Designing a minibinder for a Geobacteraceae plasmid stabilization protein

The binder covers a surface of strands and loops on this Geobacteraceae plasmid stabilization protein, bordered by a helix near the N-terminus and an arginine-rich tail.

Target sequence: MNIRFLEPAQNELDDAFDWYEMEQSGLGHRFLAEIQSALKRITVFPDSCSVIAPGLRRCMTRKFPYILVYGVERDTVIVVAVAHMHRRPRYWQGR

Starting binder, 64 residues in two helices: SDEDYKLVMEVFEEYIEELGKIWQKIEKSSDGEKRKELFEELEEKVEEMFEEMDEMWEEFEKRQ

Predicted structure:
């Protein structure tokens, strides 16, 4: 199964990675490993995560408070959103 | 606060419903150009969701 991120989801992932690395060297890599683990589970068991809307599912990361919202389109897992459950990342402060 | 979190999550869930409607249109479309437009619409809606959620958190912080 192929994986594709929509641009906003990719941007959120990249920003979260940068934020965690600035908080502590190596933490962003741990975050990315959790995301990759969730994606592997999704590609192996695409129906294992809770339905959140018709055709869209959510998978929660375990050690980081993130939700992956995804749909399956043909042979591809499309990651629609990478959302923080409880806190806003620092980059929103660029207002 | 727990009330602020609940309000943000309600907005998140409302946007997710809209995303689902767009997703269903994608699943029903076989036209490549229409599908591209629908995926762009989906991306725009996700951006709107994050913008509104960010504004809500900012508003709540000003009340402290």
């Amino acid at each position: 199964m192929n994986i594709r991120f929509l641009e906003p989801a990719q941007n959120e992932l990249d920003d979260a990675f940068d934020w965690y690395e600035m908080e502590q060297s190596g933490l962003g890599h741990r975050f990315l490993a959790e995301i990759q683990s969730a994606l592997k589970r999704i590609t192996v068991f695409p129906d294992s995560c809770s339905v959140i809307a018709p055709g869209l599912r959510r998978c929660m990361t375990r050690k980081f408070p993130y939700i992956l919202v995804y749909g399956v389109e043909r042979d591809t897992v499309i990651v629609v959103a990478v959302a923080h459950m409880h806190r806003r990342p620092r980059y929103w402060q660029g207002r | 606060s727990d009330e602020d979190y609940k309000l943000v999550m309600e907005v998140f869930e409302e946007y997710i419903e809209e995303l689902g409607k767009i997703w269903q249109k994608i699943e029903k479309s076989s036209d490549g150009e229409k599908r591209k437009e629908l995926f762009e619409e989906l991306e725009e809606k996700v951006e709107e969701m994050f913008e509104e959620m960010d504004e809500m958190w900012e508003e709540f912080e000003k009340r402290q």

All structures and binding effects here are computed predictions and may be mistaken. Each trial makes replacements in the binder and is compared with the baseline, the best design so far.

Trial 1. Problem: What does Y5L+E13Y do in the first helix? Solution: Predicted affinity increases, and both replacements are kept. Position 5 trades packing against target H86 for a light touch on M85. E13 had no steady partner, whereas tyrosine lies against target I52. Covering that hydrophobic side chain may help, though either replacement could be responsible.

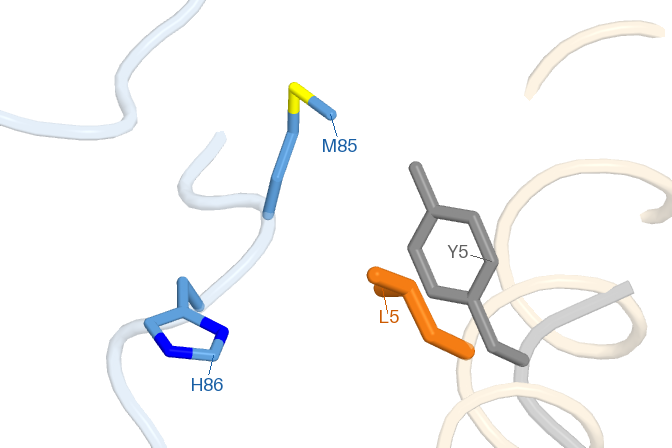
Y5L near target M85 and H86, with the old side chain gray, the new one orange and target residues blue. Throughout, dashed lines are the polar contacts of just the one model drawn; some don't hold up in repeat predictions, and the text doesn't count them.

Trial 2. Problem: How does F12V+E47S fare, with one change in each helix? Solution: It underperforms in silico and is dropped. The F12 ring rested on target I67 and A83, which the shorter valine no longer reaches. Serine only grazes target P8, where E47 had packed. Lost nonpolar contact is a plausible cause.

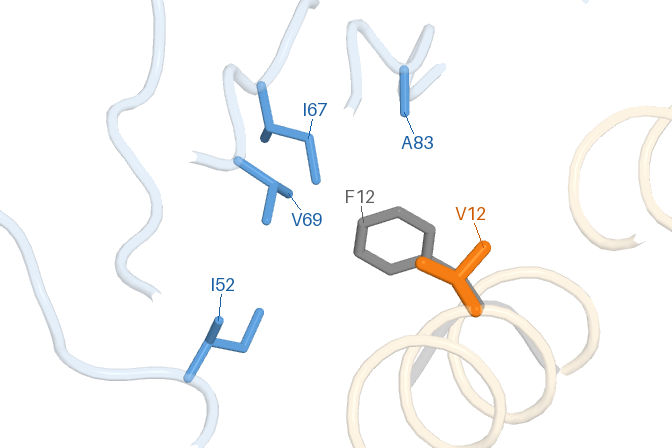
F12V with target I52, I67, V69 and A83.

Trial 3. Problem: What follows from W23L+E61D? Solution: Predicted affinity holds level, so the baseline stays. W23 spread over target G55, L56, G71, E73 and I78 and hydrogen-bonded to the G55 backbone. Of these, leucine keeps only G71. Meanwhile D61 gains a salt bridge to target R87, and binder I26 and F39 find new contacts, which may compensate.

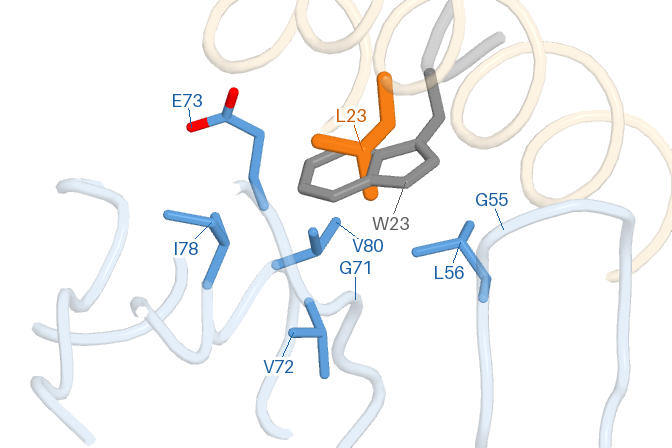
W23L with target G55, L56, G71, E73 and I78.

Trial 4. Problem: What happens when E43Y+E47Q removes two acids from the second helix? Solution: The result is a large predicted loss, and the pair is discarded. E43 lay against target L6 and P8, despite the like charge of nearby E7. Tyrosine leaves L6 for E7 and P8, while Q47 retains the P8 contact. The ring may fit poorly here.

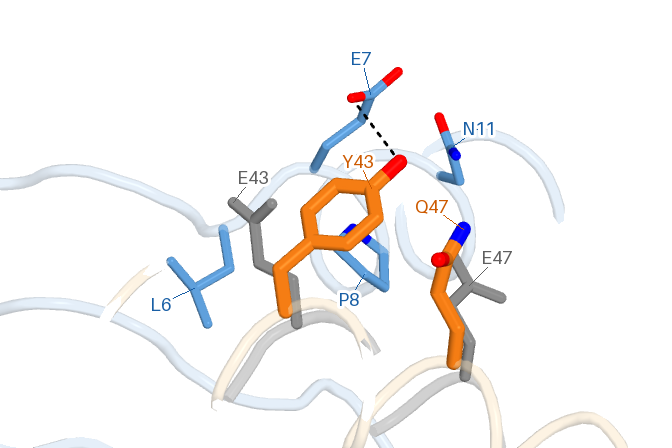
E43Y+E47Q with target L6, E7, P8 and N11.

Trial 5. Problem: How does the same tyrosine behave in S30W+E43Y? Solution: Predicted affinity decreases sharply, leaving the baseline in place. In the binder's connecting loop, S30 brushed target R74, and tryptophan finds no lasting partner. Y43 again loses target L6 while keeping P8. As the replacement shared by both losses, E43Y is the likelier cause.

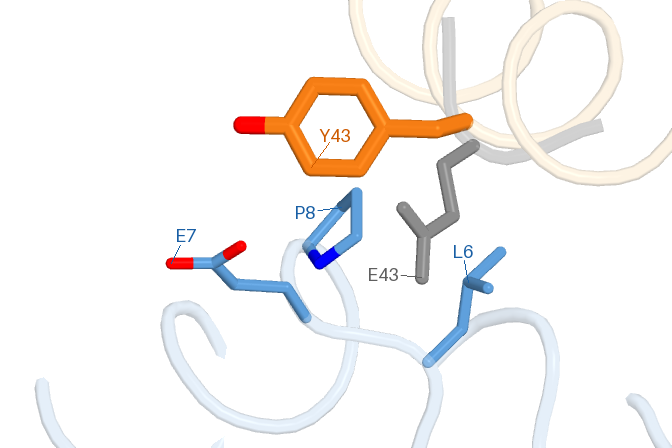
E43Y with target L6, E7 and P8.

Trial 6. Problem: What comes of E27L+E47R? Solution: It outperforms in silico and becomes the baseline. E27 only skimmed target G55, whereas leucine packs against target E73. R47 preserves the contact with target P8 and adds a salt bridge to E7. Both replacements remove an acid near an acidic part of the target, which may explain the gain.

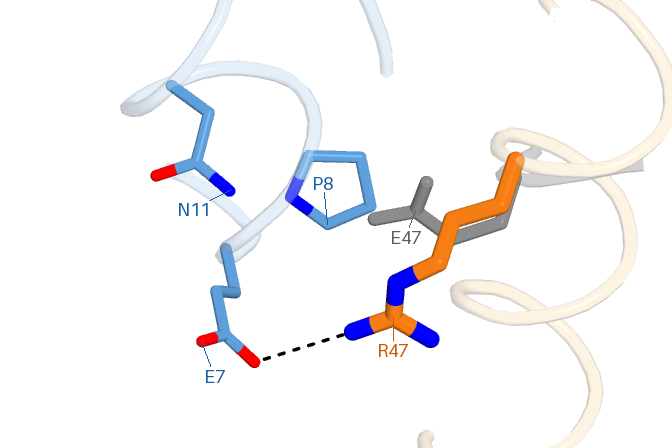
E47R with target E7, P8 and N11.

Trial 7. Problem: Where does V46D+E58D, in the second helix, lead? Solution: It brings a large predicted loss and is set aside. Aspartate still meets target P8, but places a charge in valine's nonpolar surroundings, where shedding water is probably costly. The shorter D58 also gives up the salt bridge from E58 to target R95.

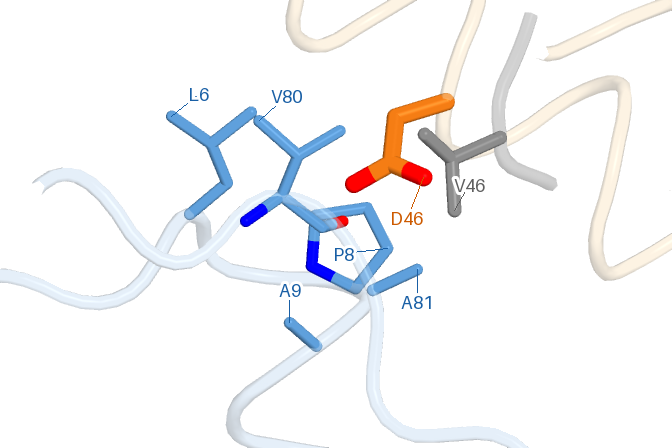
V46D with target L6, P8, A9, V80 and A81.

Trial 8. Problem: What is the effect of F50N+Q64D? Solution: Predicted affinity increases, and both are carried forward. F50 packed against target A81 and A83, while asparagine only brushes P8 and V82. At the binder's end, previously unengaged position 64 forms a salt bridge with target R87. Binder D4 also pairs with R87, and L5 and M9 settle against target M85 and I67, respectively. These additions may outweigh the ring's lost contacts.

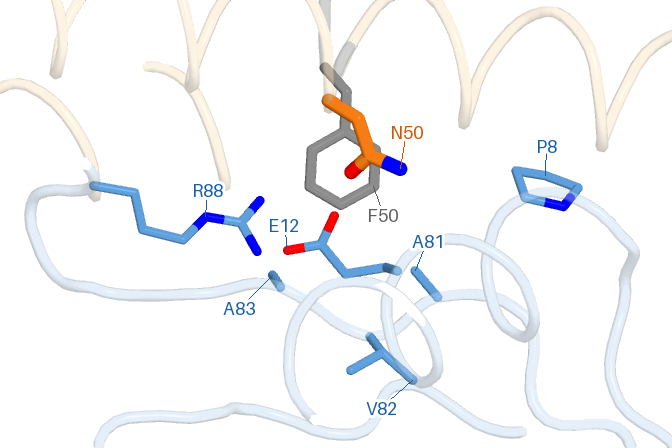
F50N with target P8, E12, A81, V82, A83 and R88.

Trial 9. Problem: How does N50L+E61D compare? Solution: Predicted affinity is essentially unchanged, and the baseline stands. Leucine restores packing on target A83, but binder F12 loses its contact with that residue. D61 lacks the salt bridge E61 now makes to target R87. The effects may cancel, or each may be small.

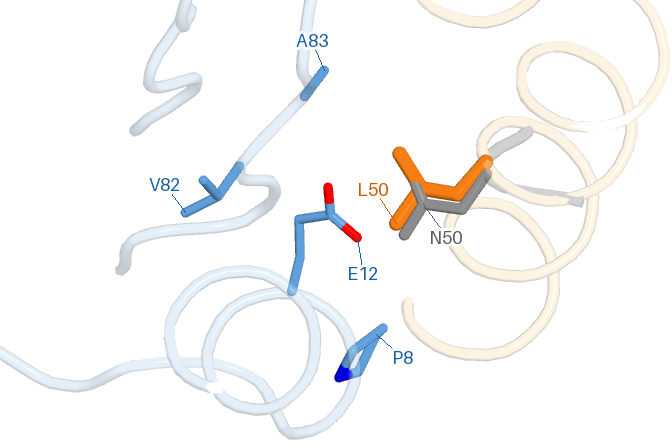
N50L with target P8, E12, V82 and A83.

Trial 10. Problem: What does K28E+M53I change? Solution: It ties in silico and is not adopted. Position 28, in the first helix, has no stable target contact with either charge. In the second helix, isoleucine packs on target H84 where methionine met M85, while binder V8 picks up M85. One contact appears to substitute for another.

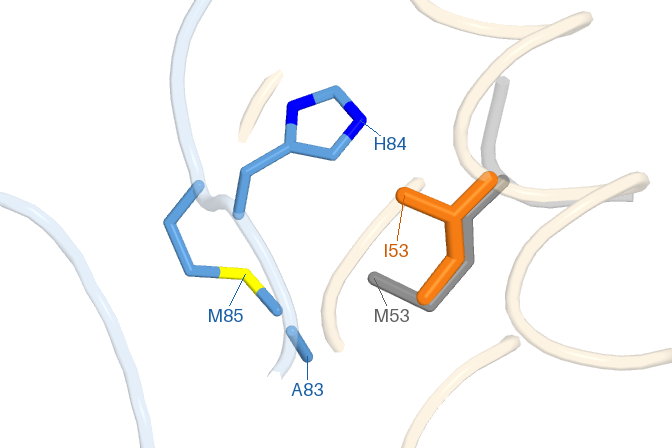
M53I with target A83, H84 and M85.

Trial 11. Problem: What results when L5A+V46Y shrinks one side chain and enlarges another? Solution: Predicted affinity decreases steeply, so neither is kept. Alanine loses target M85, and binder M9 loses both M85 and I67. Position 46 keeps target P8 and A81, exchanges V80 for A9, and hydrogen-bonds to the V82 backbone. The bulky tyrosine may displace the binder, or the loosened first helix may be responsible.

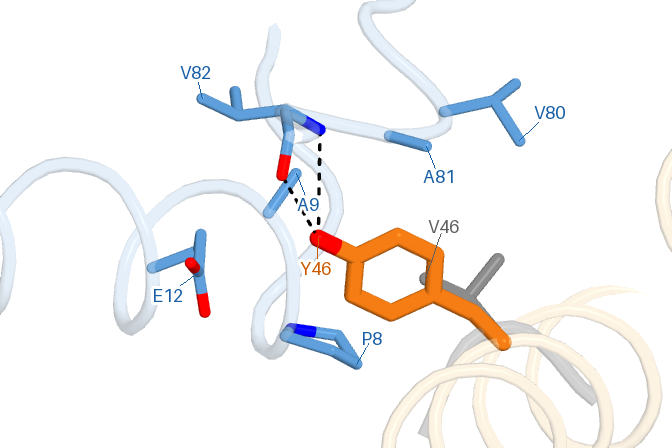
V46Y with target P8, A9, E12, V80, A81 and V82.

Trial 12. Problem: How does the binder respond to L19R+E43I? Solution: It underperforms badly in silico and is dropped. The model cannot place it reliably, so its new contacts are unknown. Previously, L19 lightly touched target L56 and V80, and E43 packed on L6 and P8. Arginine beside those hydrophobic residues could be disruptive, as could losing E43, but both explanations are tentative.

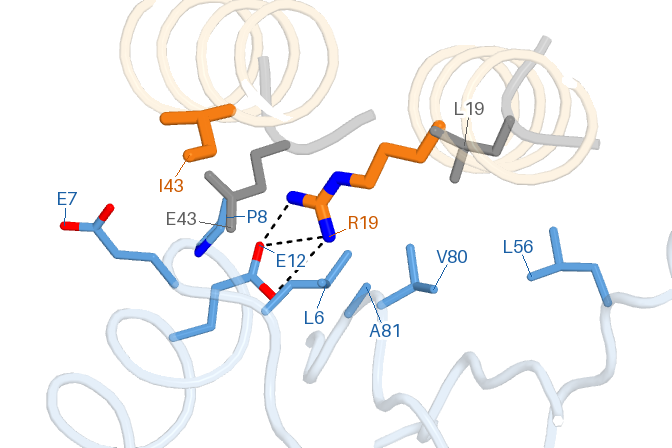
L19R+E43I with target L6, E7, P8, L56 and V80.

Trial 13. Problem: What does L19A+W23F do to the first helix? Solution: There is no clear predicted gain or loss, and the baseline remains. Alanine keeps a faint contact with target L56. Phenylalanine loses the hydrogen bond to target G55 and the contacts with E73 and V80, but still covers G55, L56, G71, V72 and I78. As in trial 3, that bond looks dispensable.

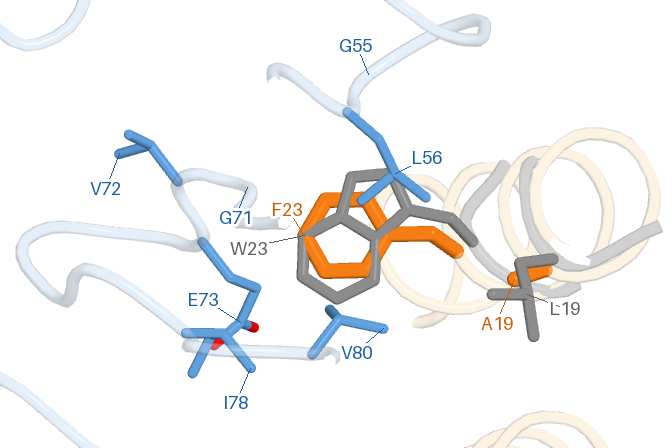
L19A+W23F with target G55, L56, G71, V72 and I78.

Trial 14. Problem: What happens with G20A+E61A? Solution: Predicted affinity stays about the same, so neither is retained. Like glycine, A20 sits at the edge of target A53, P54 and L56, suggesting room for a methyl group. A61 cannot form the salt bridge to target R87, and binder D4 loses its own, apparently at little cost.

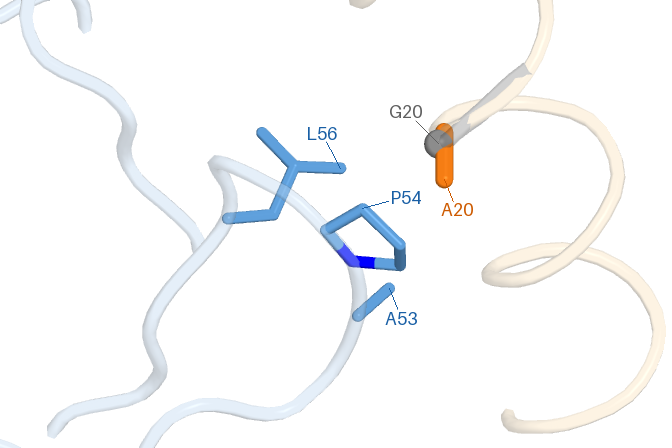
G20A with target A53, P54 and L56.

Trial 15. Problem: How does F60A+E61A, near the binder's end, turn out? Solution: It matches the baseline in silico without replacing it. Position 60 only grazes target R87 with either side chain, and position 61 again loses its salt bridge. Such pairs probably contribute little when exposed to water.

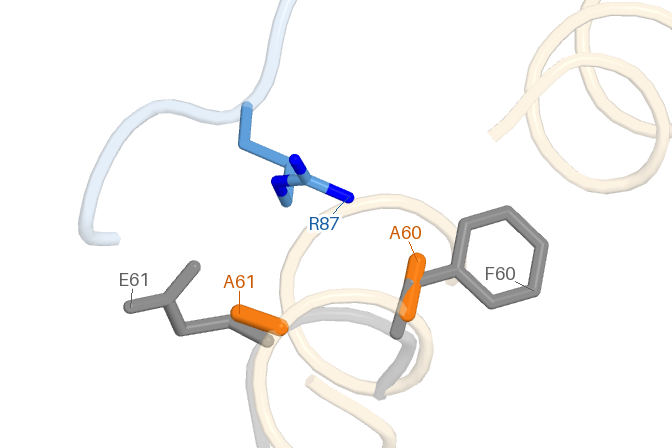
F60A+E61A with target R87.

Trial 16. Problem: What does L42V+R47K bring to the second helix? Solution: Predicted affinity shows no real change, and the baseline holds. Valine loosens the packing L42 had on target L6 and V80. Lysine keeps target P8 but lacks the salt bridge to E7, so that particular bridge seems unnecessary, although positive charge may still help.

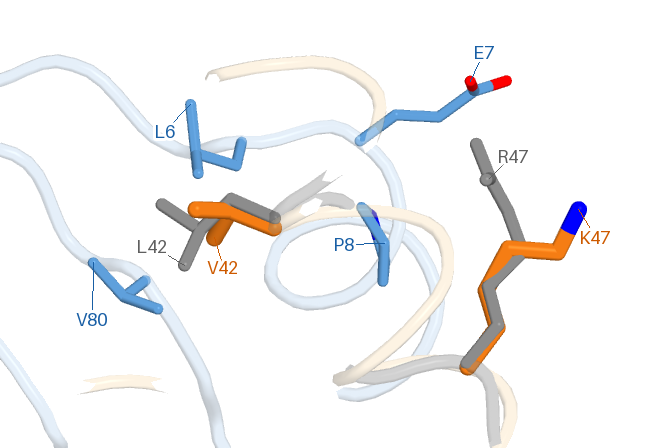
L42V+R47K with target L6, E7, P8 and V80.

Trial 17. Problem: What about L42V+E58A? Solution: The two designs are level in silico, so the baseline is kept. V42 again only brushes target L6 and V80. A58 loses the packing and salt bridge E58 had with target R90. This tolerance suggests that V46D, more than E58D, drove the loss in trial 7.

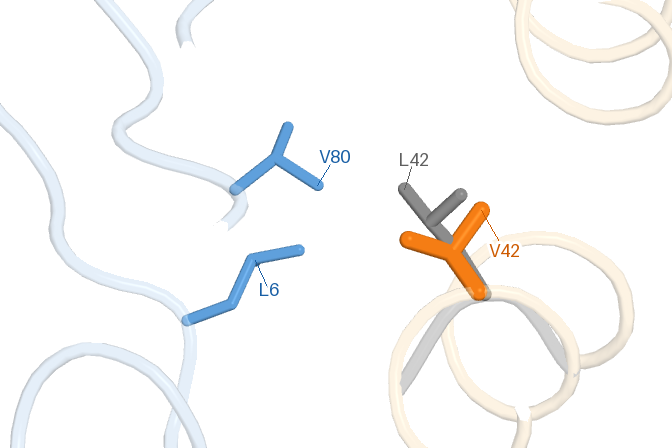
L42V with target L6 and V80.

The best design comes from trial 8 and carries Y5L+E13Y+E27L+E47R+F50N+Q64D. It far outperforms the start in silico, with a confidently modelled interface.

Final sequence: SDEDLKLVMEVFYEYIEELGKIWQKILKSSDGEKRKELFEELEEKVREMNEEMDEMWEEFEKRD

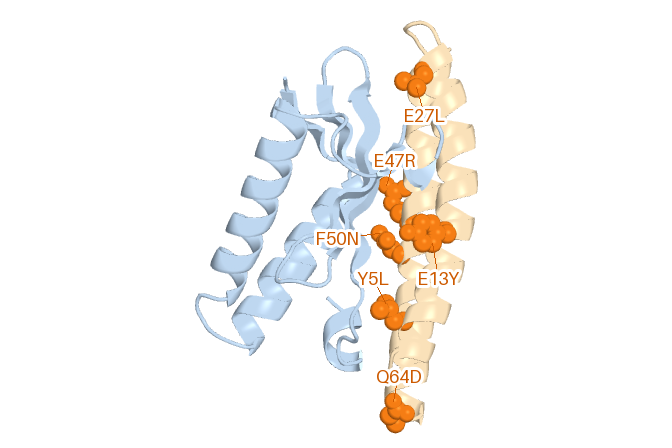
The whole final complex, with the target pale blue, the binder pale orange and side chains that differ from the start as orange spheres.

What does this target want? The predictions favor nonpolar coverage from the binder's first helix: L5 and M9 at target M85, a large ring at position 12 over target I67, V69 and A83, and Y13 and I16 at target I52. Binder W23 covers the target patch around L56 and G71, though smaller hydrophobic residues are tolerated, and L27 adjoins it. On the second helix, they favor retaining E43, a compact nonpolar residue at 46 and a basic residue at 47, all around target P8. Binder position 50 needs no ring, and W57 lies along target H84 to R87, although it is never varied. Acids near the binder's end complement the target's arginines, but those at 58 and 61 appear optional.

The predictions argue against charge or bulk at binder position 46, tyrosine or isoleucine at 43, arginine at 19, and trimming position 5 to alanine or 12 to valine. Because every trial pairs its replacements, these preferences for single positions remain inferences.